The target is glycerophosphoryl diester phosphodiesterase from Myxococcota.

Target sequence: MMILAHRGASDAYLENTLPAFLHALERGADGVELDVQLSRDGEVVVFHDPDLIRLAGRQQRIEHTTWDELAQVQLHRNQRIPRLADLLAAYPTDRWLNVELKAGGPAVAQKTVALLAGRPKVILSSFDPRLLLAARAAGSAYEHALLLAAQSPPFLHVGGAQAFGCGAVHLDHRLTTAATVARYHAQGLVVGVWTVNGLLRKQEVAAWGVDRIITDCP

Starting nanobody, numbered sequentially along the chain: QGQLVESGGGLVQPGGSLRLSCADAGSFAGIYIMGWYRQAPGKERELVARINEDGRIIYADFVKGRFTISRDNAKSTLYLQMNSLKPEDTAMYYCAKRPALVVEFGELYWGQGTRVTVSA

Backbone model:
Amino acid sequence: MMILAHRGASDAYLENTLPAFLHALERGADGVELDVQLSRDGEVVVFHDPDLIRLAGRQQRIEHTTWDELAQVQLHRNQRIPRLADLLAAYPTDRWLNVELKAGGPAVAQKTVALLAGRPKVILSSFDPRLLLAARAAGSAYEHALLLAAQSPPFLHVGGAQAFGCGAVHLDHRLTTAATVARYHAQGLVVGVWTVNGLLRKQEVAAWGVDRIITDCP
Amino acid sequence: QGQLVESGGGLVQPGGSLRLSCADAGSFAGIYIMGWYRQAPGKERELVARINEDGRIIYADFVKGRFTISRDNAKSTLYLQMNSLKPEDTAMYYCAKRPALVVEFGELYWGQGTRVTVSA
Repeated sequence: MMILAHRGASDAYLENTLPAFLHALERGADGVELDVQLSRDGEVVVFHDPDLIRLAGRQQRIEHTTWDELAQVQLHRNQRIPRLADLLAAYPTDRWLNVELKAGGPAVAQKTVALLAGRPKVILSSFDPRLLLAARAAGSAYEHALLLAAQSPPFLHVGGAQAFGCGAVHLDHRLTTAATVARYHAQGLVVGVWTVNGLLRKQEVAAWGVDRIITDCP
Repeated sequence: QGQLVESGGGLVQPGGSLRLSCADAGSFAGIYIMGWYRQAPGKERELVARINEDGRIIYADFVKGRFTISRDNAKSTLYLQMNSLKPEDTAMYYCAKRPALVVEFGELYWGQGTRVTVSA
């Protein structure tokens, strides 16, 4: 079973930052999960929210702000927004990297695939299967994981991974049972579950034979 | 694409053991995910055990430590050691493989199966 740190060791460090990622690896995580989107001028940045309200107290949206402006933003705990390129220069190639495509249309997929070229141990994921199709059209040979939650359209829960060329599903743990895991496994899919933080819940999910646990506390 | 051929099935008493083998005329190289599946009459096919390209193994919940999957890349052979067999383990057993870097869903390659019958 693979342990992926959700936005890094985000129970101890600010999410989606290099200290959070490196600390997760020091704790023995097999890899990290991170979120990417585009700045106004097309830079691939590592950041979850569409705006800076929660992590910097600013009303700005990522998609409306240039990288030069984003580079000046101080996040909580004296952190800065990473560029994907700068993160990749510091992240080891012998640990897993799950990159979630959040927003930016086909361009985020194209630019992310280009930045990842030649790197081993990568999983691309998204709630938006169109971004995964765009990544494949851009030449991705990586495993793609379809993210599924309660608000996902019902047809994606039924055959979405097949329809969109995904080798994996990453499921909301609240929708997941032993039967759910068995059903996706019967289709030959890799099954990940997020976000699992409670020790008892981690043990329960692991007993079902899931392939991956995505957690804030690796 | 290689052809997968299962063997080692048969009739065994409850509590007995069998070793299933899956030979691949192609190459196993560390780029495939390999697995054993089973299908009992009137039931859907289910995963029994899987070994990923990096050697990580998962077992279905019903296995409960009774079965062991292994792989010999030099012989291009996948194994399933089945111990403490129960009547509910009676099924057709299939091996399957897929590329670890899946470009298209549905490229799971199946063998023809080998029958396991567990009865007194």

All structures and effects on binding described here come from computation rather than experiment.

## Design 1: I58Y + V102P

I58Y + V102P ranks worse than the starting baseline. Originally, I58 in CDR2 rests against target H185 and D211, and V102 in CDR3 against target G167. The variant has no reliable pose, so neither tyrosine's bulk nor proline's rigidity can be singled out.

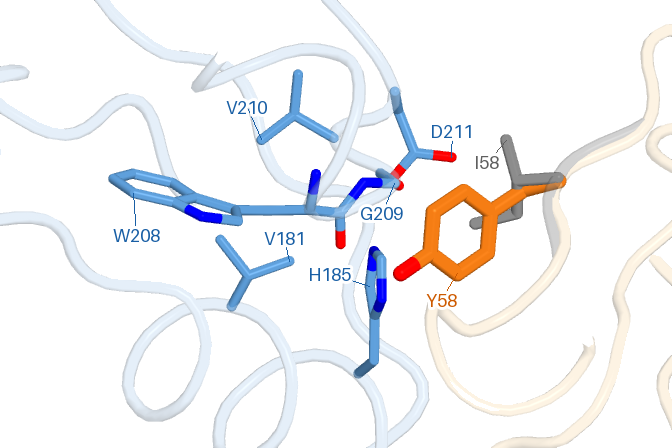
I58Y overlaid on the baseline pose, with the old side chain gray, the new one orange and target residues, including H185 and D211, blue. These views use one predicted model apiece and draw its polar contacts as dashes; only those that persist from model to model count as bonds in the text.

## Design 2: N52F

N52F in CDR2 is predicted to be deleterious. The asparagine only grazes target D211, and the variant cannot be placed with confidence, so contacts offer no explanation.

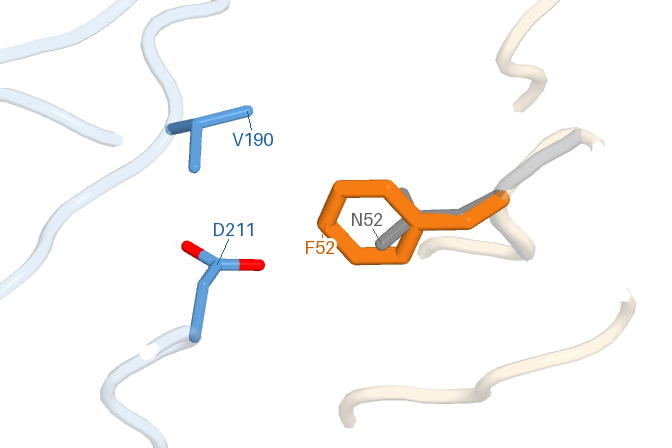
N52F laid onto the baseline pose beside target V190 and D211.

## Design 3: A100R + L108I

A100R + L108I, both in CDR3, comes out ahead in the prediction and becomes the baseline. Where alanine hardly reaches target E143, the longer arginine lies against target W96. Position 108 loosens its contact with target G188, and binder F105 leaves target A161. Arginine's reach may explain the gain, but neither mutation is tested alone.

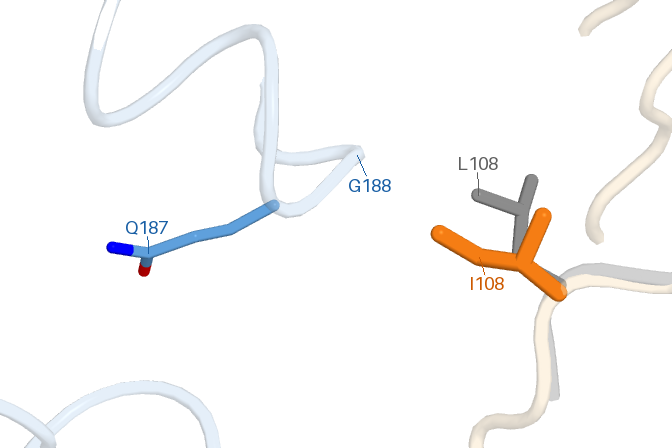
L108I beside target Q187 and G188.

## Design 4: I58T

I58T is predicted to bind better and is kept. Threonine trades packing on target H185 for G209 and adds a hydrogen bond to target D211, while binder D54 gains contact with target W96. A small hydroxyl-bearing side chain probably suits the neighboring carboxylate better than a hydrocarbon does.

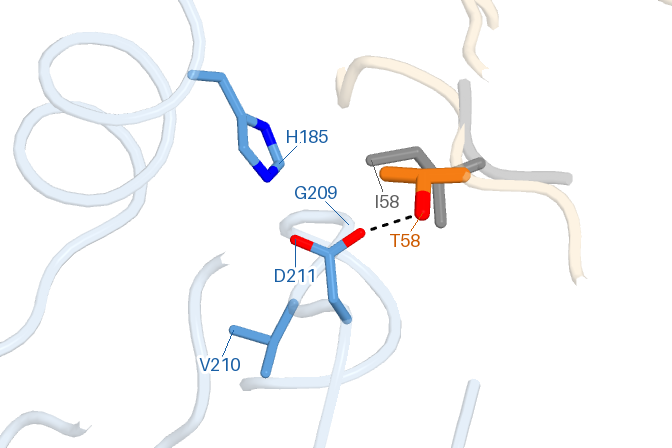
I58T among target H185, G209 and D211.

## Design 5: N52F

On this baseline, N52F ranks better and is carried forward. The asparagine's hydrogen bond to target D211, present in this background, gives way to ring packing on target V190 and D211. Binder R50 loses target V190, and binder D54 loses target W96. The reversal from design 2 suggests that the ring's value depends on the intervening mutations, perhaps I58T, which also engages target D211.

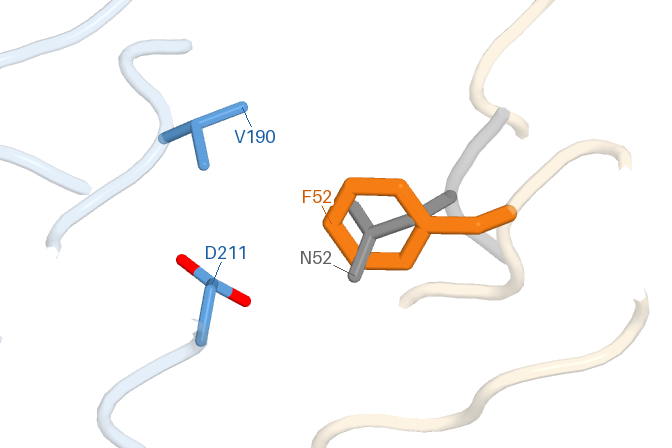
N52F with target V190 and D211.

## Design 6: V102T

V102T is predicted to be neutral, and valine stays. Packing on target G167 and a hydrogen bond from the binder backbone to target R136 fade to glancing contacts. The contacts do not explain why this costs so little.

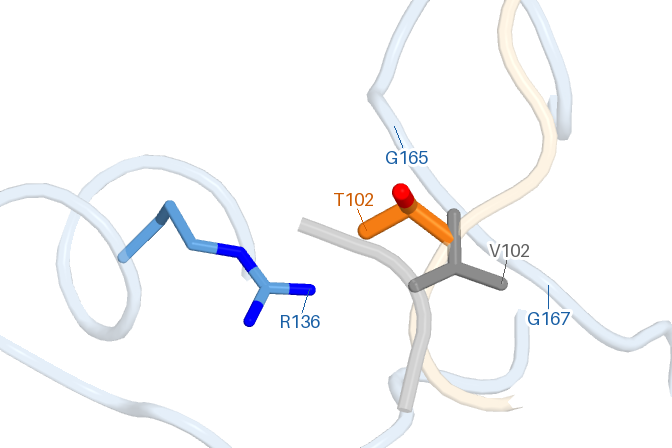
V102T near target R136, G165 and G167.

## Design 7: R100G + L101Y

Predicted affinity is lower with R100G + L101Y. Glycine gives up arginine's packing on target W96 and its salt bridge to target E143, which pairs with binder R98 instead. Position 101 moves from target Y142 to E143, and binder Y37 loses a hydrogen bond to the target H185 backbone. Losing the arginine is a plausible cause, though tyrosine may contribute.

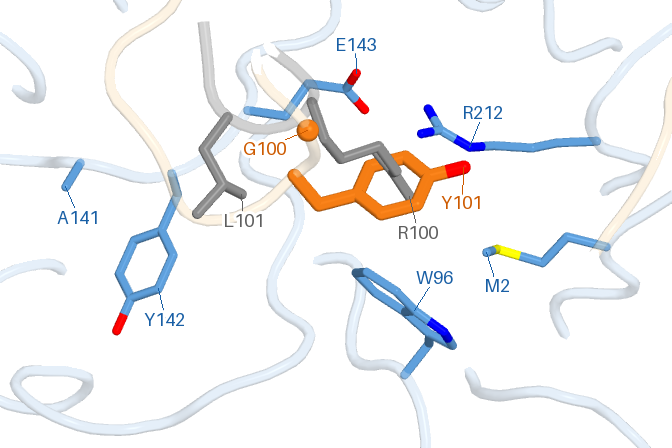
R100G + L101Y with target W96, Y142, E143 and R212.

## Design 8: D54I

D54I in CDR2 is predicted to be strongly deleterious. The aspartate only brushes target W96, and the variant has no dependable pose. So faint a contact does not account for so large a loss.

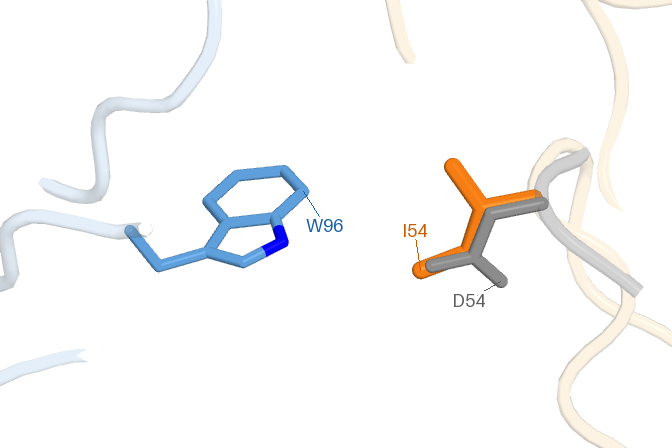
D54I overlaid on the baseline pose near target W96.

## Design 9: R50H + F105G

R50H + F105G is predicted to be beneficial and becomes the baseline. In CDR2, arginine's salt bridge to target D211 and hydrogen bonds to the target G188 and L189 backbone are replaced by a histidine hydrogen bond to D211. In CDR3, glycine drops the contact with target Q162, while binder L101 gains a main-chain hydrogen bond with target E143 and binder V102 meets target A141. Glycine may let the loop settle differently, but the two effects cannot be separated.

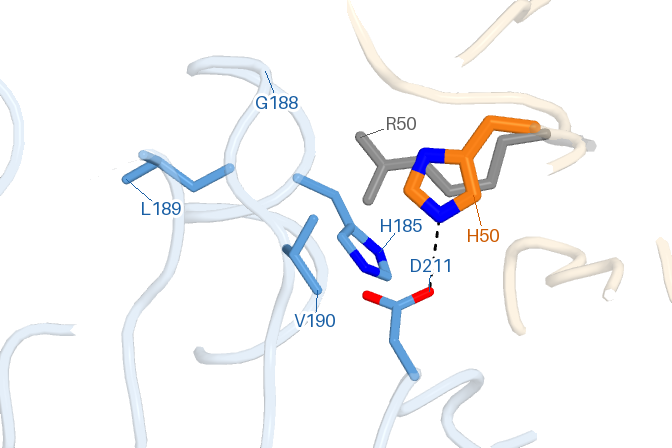
R50H with target G188, L189 and D211.

## Design 10: E53F + T58N

E53F + T58N falls far behind in the prediction. Asparagine still hydrogen-bonds to target D211 and adds a bond to the target G209 backbone, but lacks threonine's packing. Binder position 53, previously free of steady contact, now lies against target W96, while binder R100 loses target W96 and E143. The ring may displace the arginine, at a cost that new contacts from binder Y32 and Y37 do not repay.

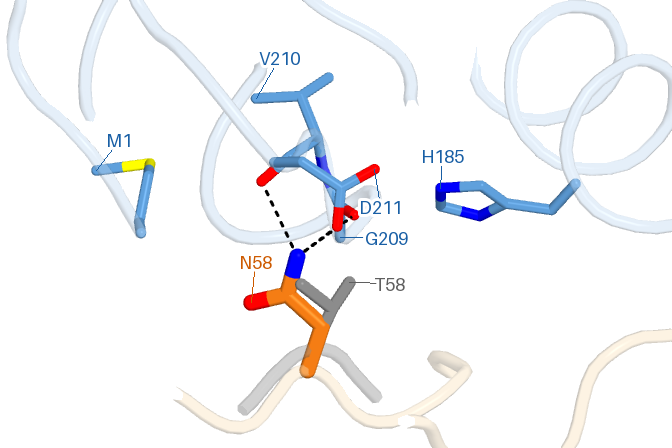
T58N beside target G209 and D211.

## Design 11: H50R + F52Y

H50R + F52Y ranks far worse. Arginine restores the salt bridge to target D211, and tyrosine keeps the ring packing while hydrogen-bonding to the same aspartate. However, binder T58 loses its packing there, and binder L101 loses its backbone bond to target E143. Crowding around the aspartate may outweigh the added polar contacts.

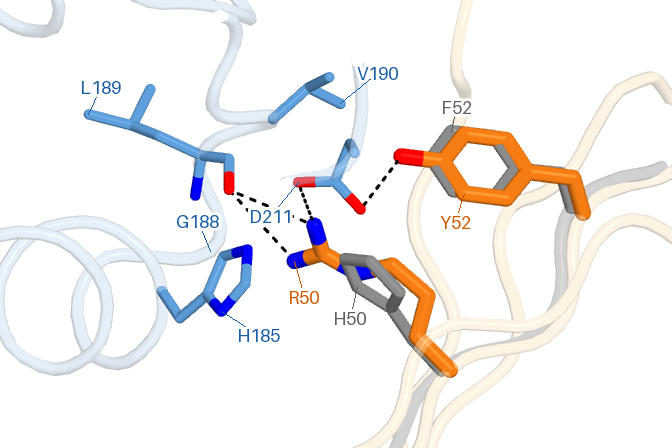
H50R + F52Y around target L189, V190 and D211.

## Design 12: F52R + L101E

F52R + L101E is predicted to bind much worse, and no trustworthy pose emerges. In the baseline, F52 covers target V190 and the L101 backbone bonds to target E143. Arginine may suit the valine poorly, and glutamate may repel the target's acid, but both ideas are conjecture.

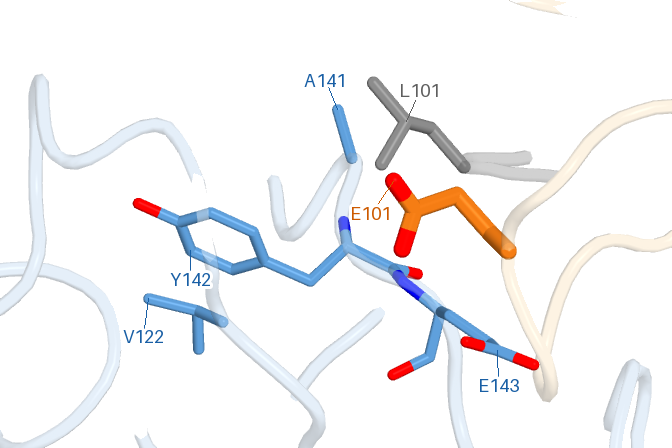
L101E laid onto the baseline pose near target Y142 and E143.

## Design 13: E53F + I108N

Predicted affinity is much lower for E53F + I108N. Position 108 remains marginal beside target G188, while the new ring again settles on target W96. The pose shifts, binder H50 loses its bond to target D211, and binder R100 loses target W96 and E143. The parallel with design 10 points to competition for the tryptophan, although E53F is never tested alone.

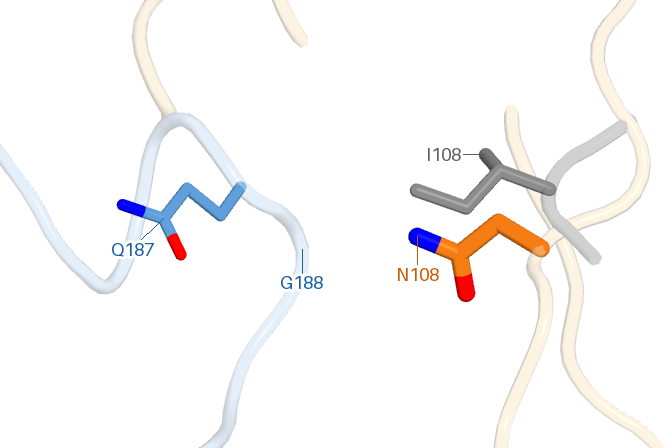
I108N beside target Q187 and G188.

## Design 14: Y59L + L101F

Y59L + L101F comes out far behind in the prediction. Binder position 59 only skims target G209 with either side chain. Phenylalanine packs against target Y142 and E143 but forfeits leucine's backbone bond, while binder K64 gains a bond to the target A206 backbone. These changes do not clearly explain the size of the drop.

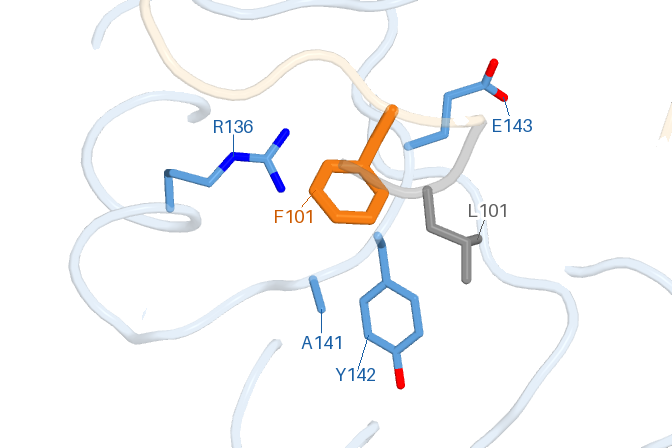
L101F with target A141, Y142 and E143.

## Design 15: V103W

V103W is predicted to bind better and joins the baseline. Valine contacts target C166 and G167, whereas tryptophan spans target G167, G188 and L189. Glycines leave backbone exposed, which probably suits a broad, flat ring. Binder V102 gains packing on target R136, and binder L101 loses its backbone bond to target E143, so that bond appears dispensable.

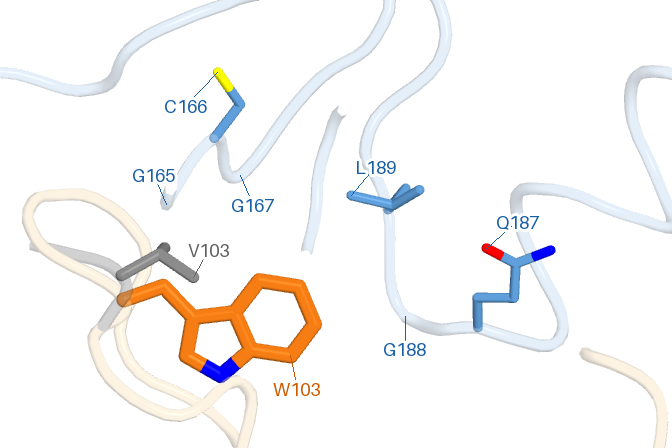
V103W among target C166, G167, G188 and L189.

## Design 16: F52I + R98L

F52I + R98L is predicted to be highly deleterious and yields no reliable pose. Leucine cannot reproduce arginine's side-chain hydrogen bonds to the backbone of target G167 and G188, and isoleucine removes the ring over target V190 and D211. Either loss could be responsible.

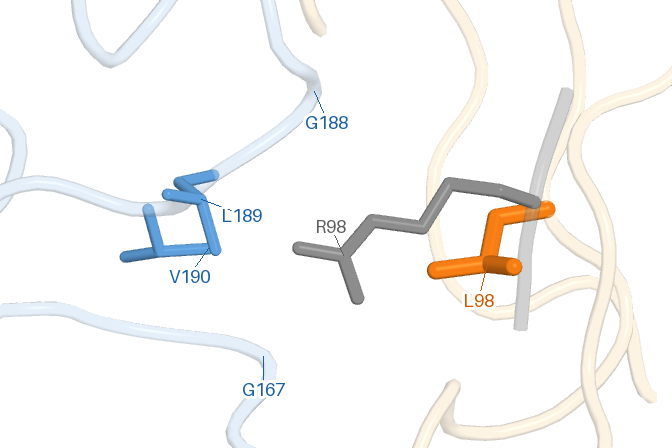
R98L overlaid on the baseline pose by target G167 and G188.

## Design 17: R100Y

R100Y ranks worse. Tyrosine stays against target W96 and replaces a like-charge approach to target R212 with a hydrogen bond, but the salt bridge to target E143 disappears. Binder Y37 and L101 also lose target A186 and Y142, respectively. The salt bridge seems worth more than relief from the repulsion.

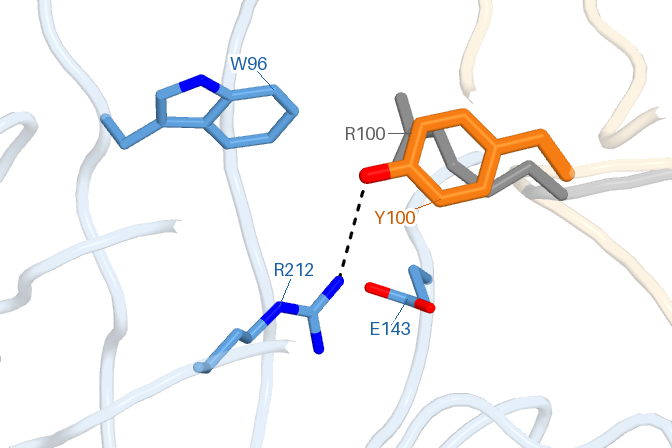
R100Y with target W96, E143 and R212.

## What the predictions favor

Design 15 is the best overall. It carries R50H + N52F + I58T + A100R + V103W + F105G + L108I, ranks far better than the start and has a confidently predicted interface.

Final sequence: QGQLVESGGGLVQPGGSLRLSCADAGSFAGIYIMGWYRQAPGKERELVAHIFEDGRITYADFVKGRFTISRDNAKSTLYLQMNSLKPEDTAMYYCAKRPRLVWEGGEIYWGQGTRVTVSA

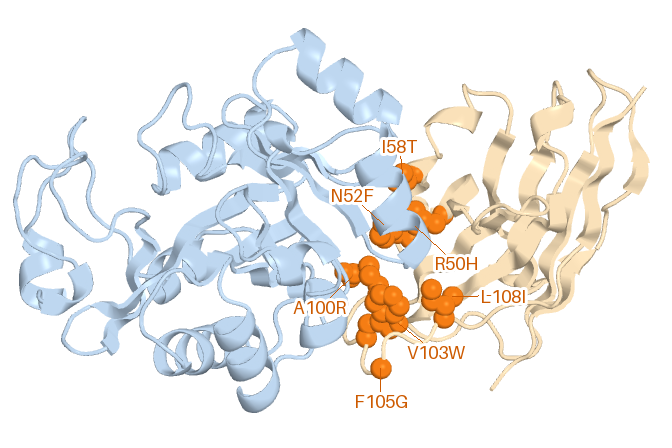
The final complex, with the target pale blue, the binder pale orange and side chains that differ from the start as orange spheres.

In CDR2, the predictions favor compact hydrogen-bonding side chains, H50 and T58, around target D211, with F52 covering target V190 in a suitable background. In CDR3, they favor R100 reaching target W96 and E143, and the broad ring of W103 across target G167, G188 and L189.

Retained residues complete the modelled interface. Binder R98 bonds to the backbone of target G167 and G188, and R56 pairs with target D30. The aliphatic L101 and V102 rest on target Y142, R136 and A141, while framework Y37, L47 and D61 meet target A186, H185 and W208.

The predictions disfavor isoleucine at binder position 54 and tyrosine at 100. Paired mutations also caution, less directly, against phenylalanine at 53, bulkier residues around target D211, and replacing binder R98 or L101. An added contact is best judged by what it displaces elsewhere.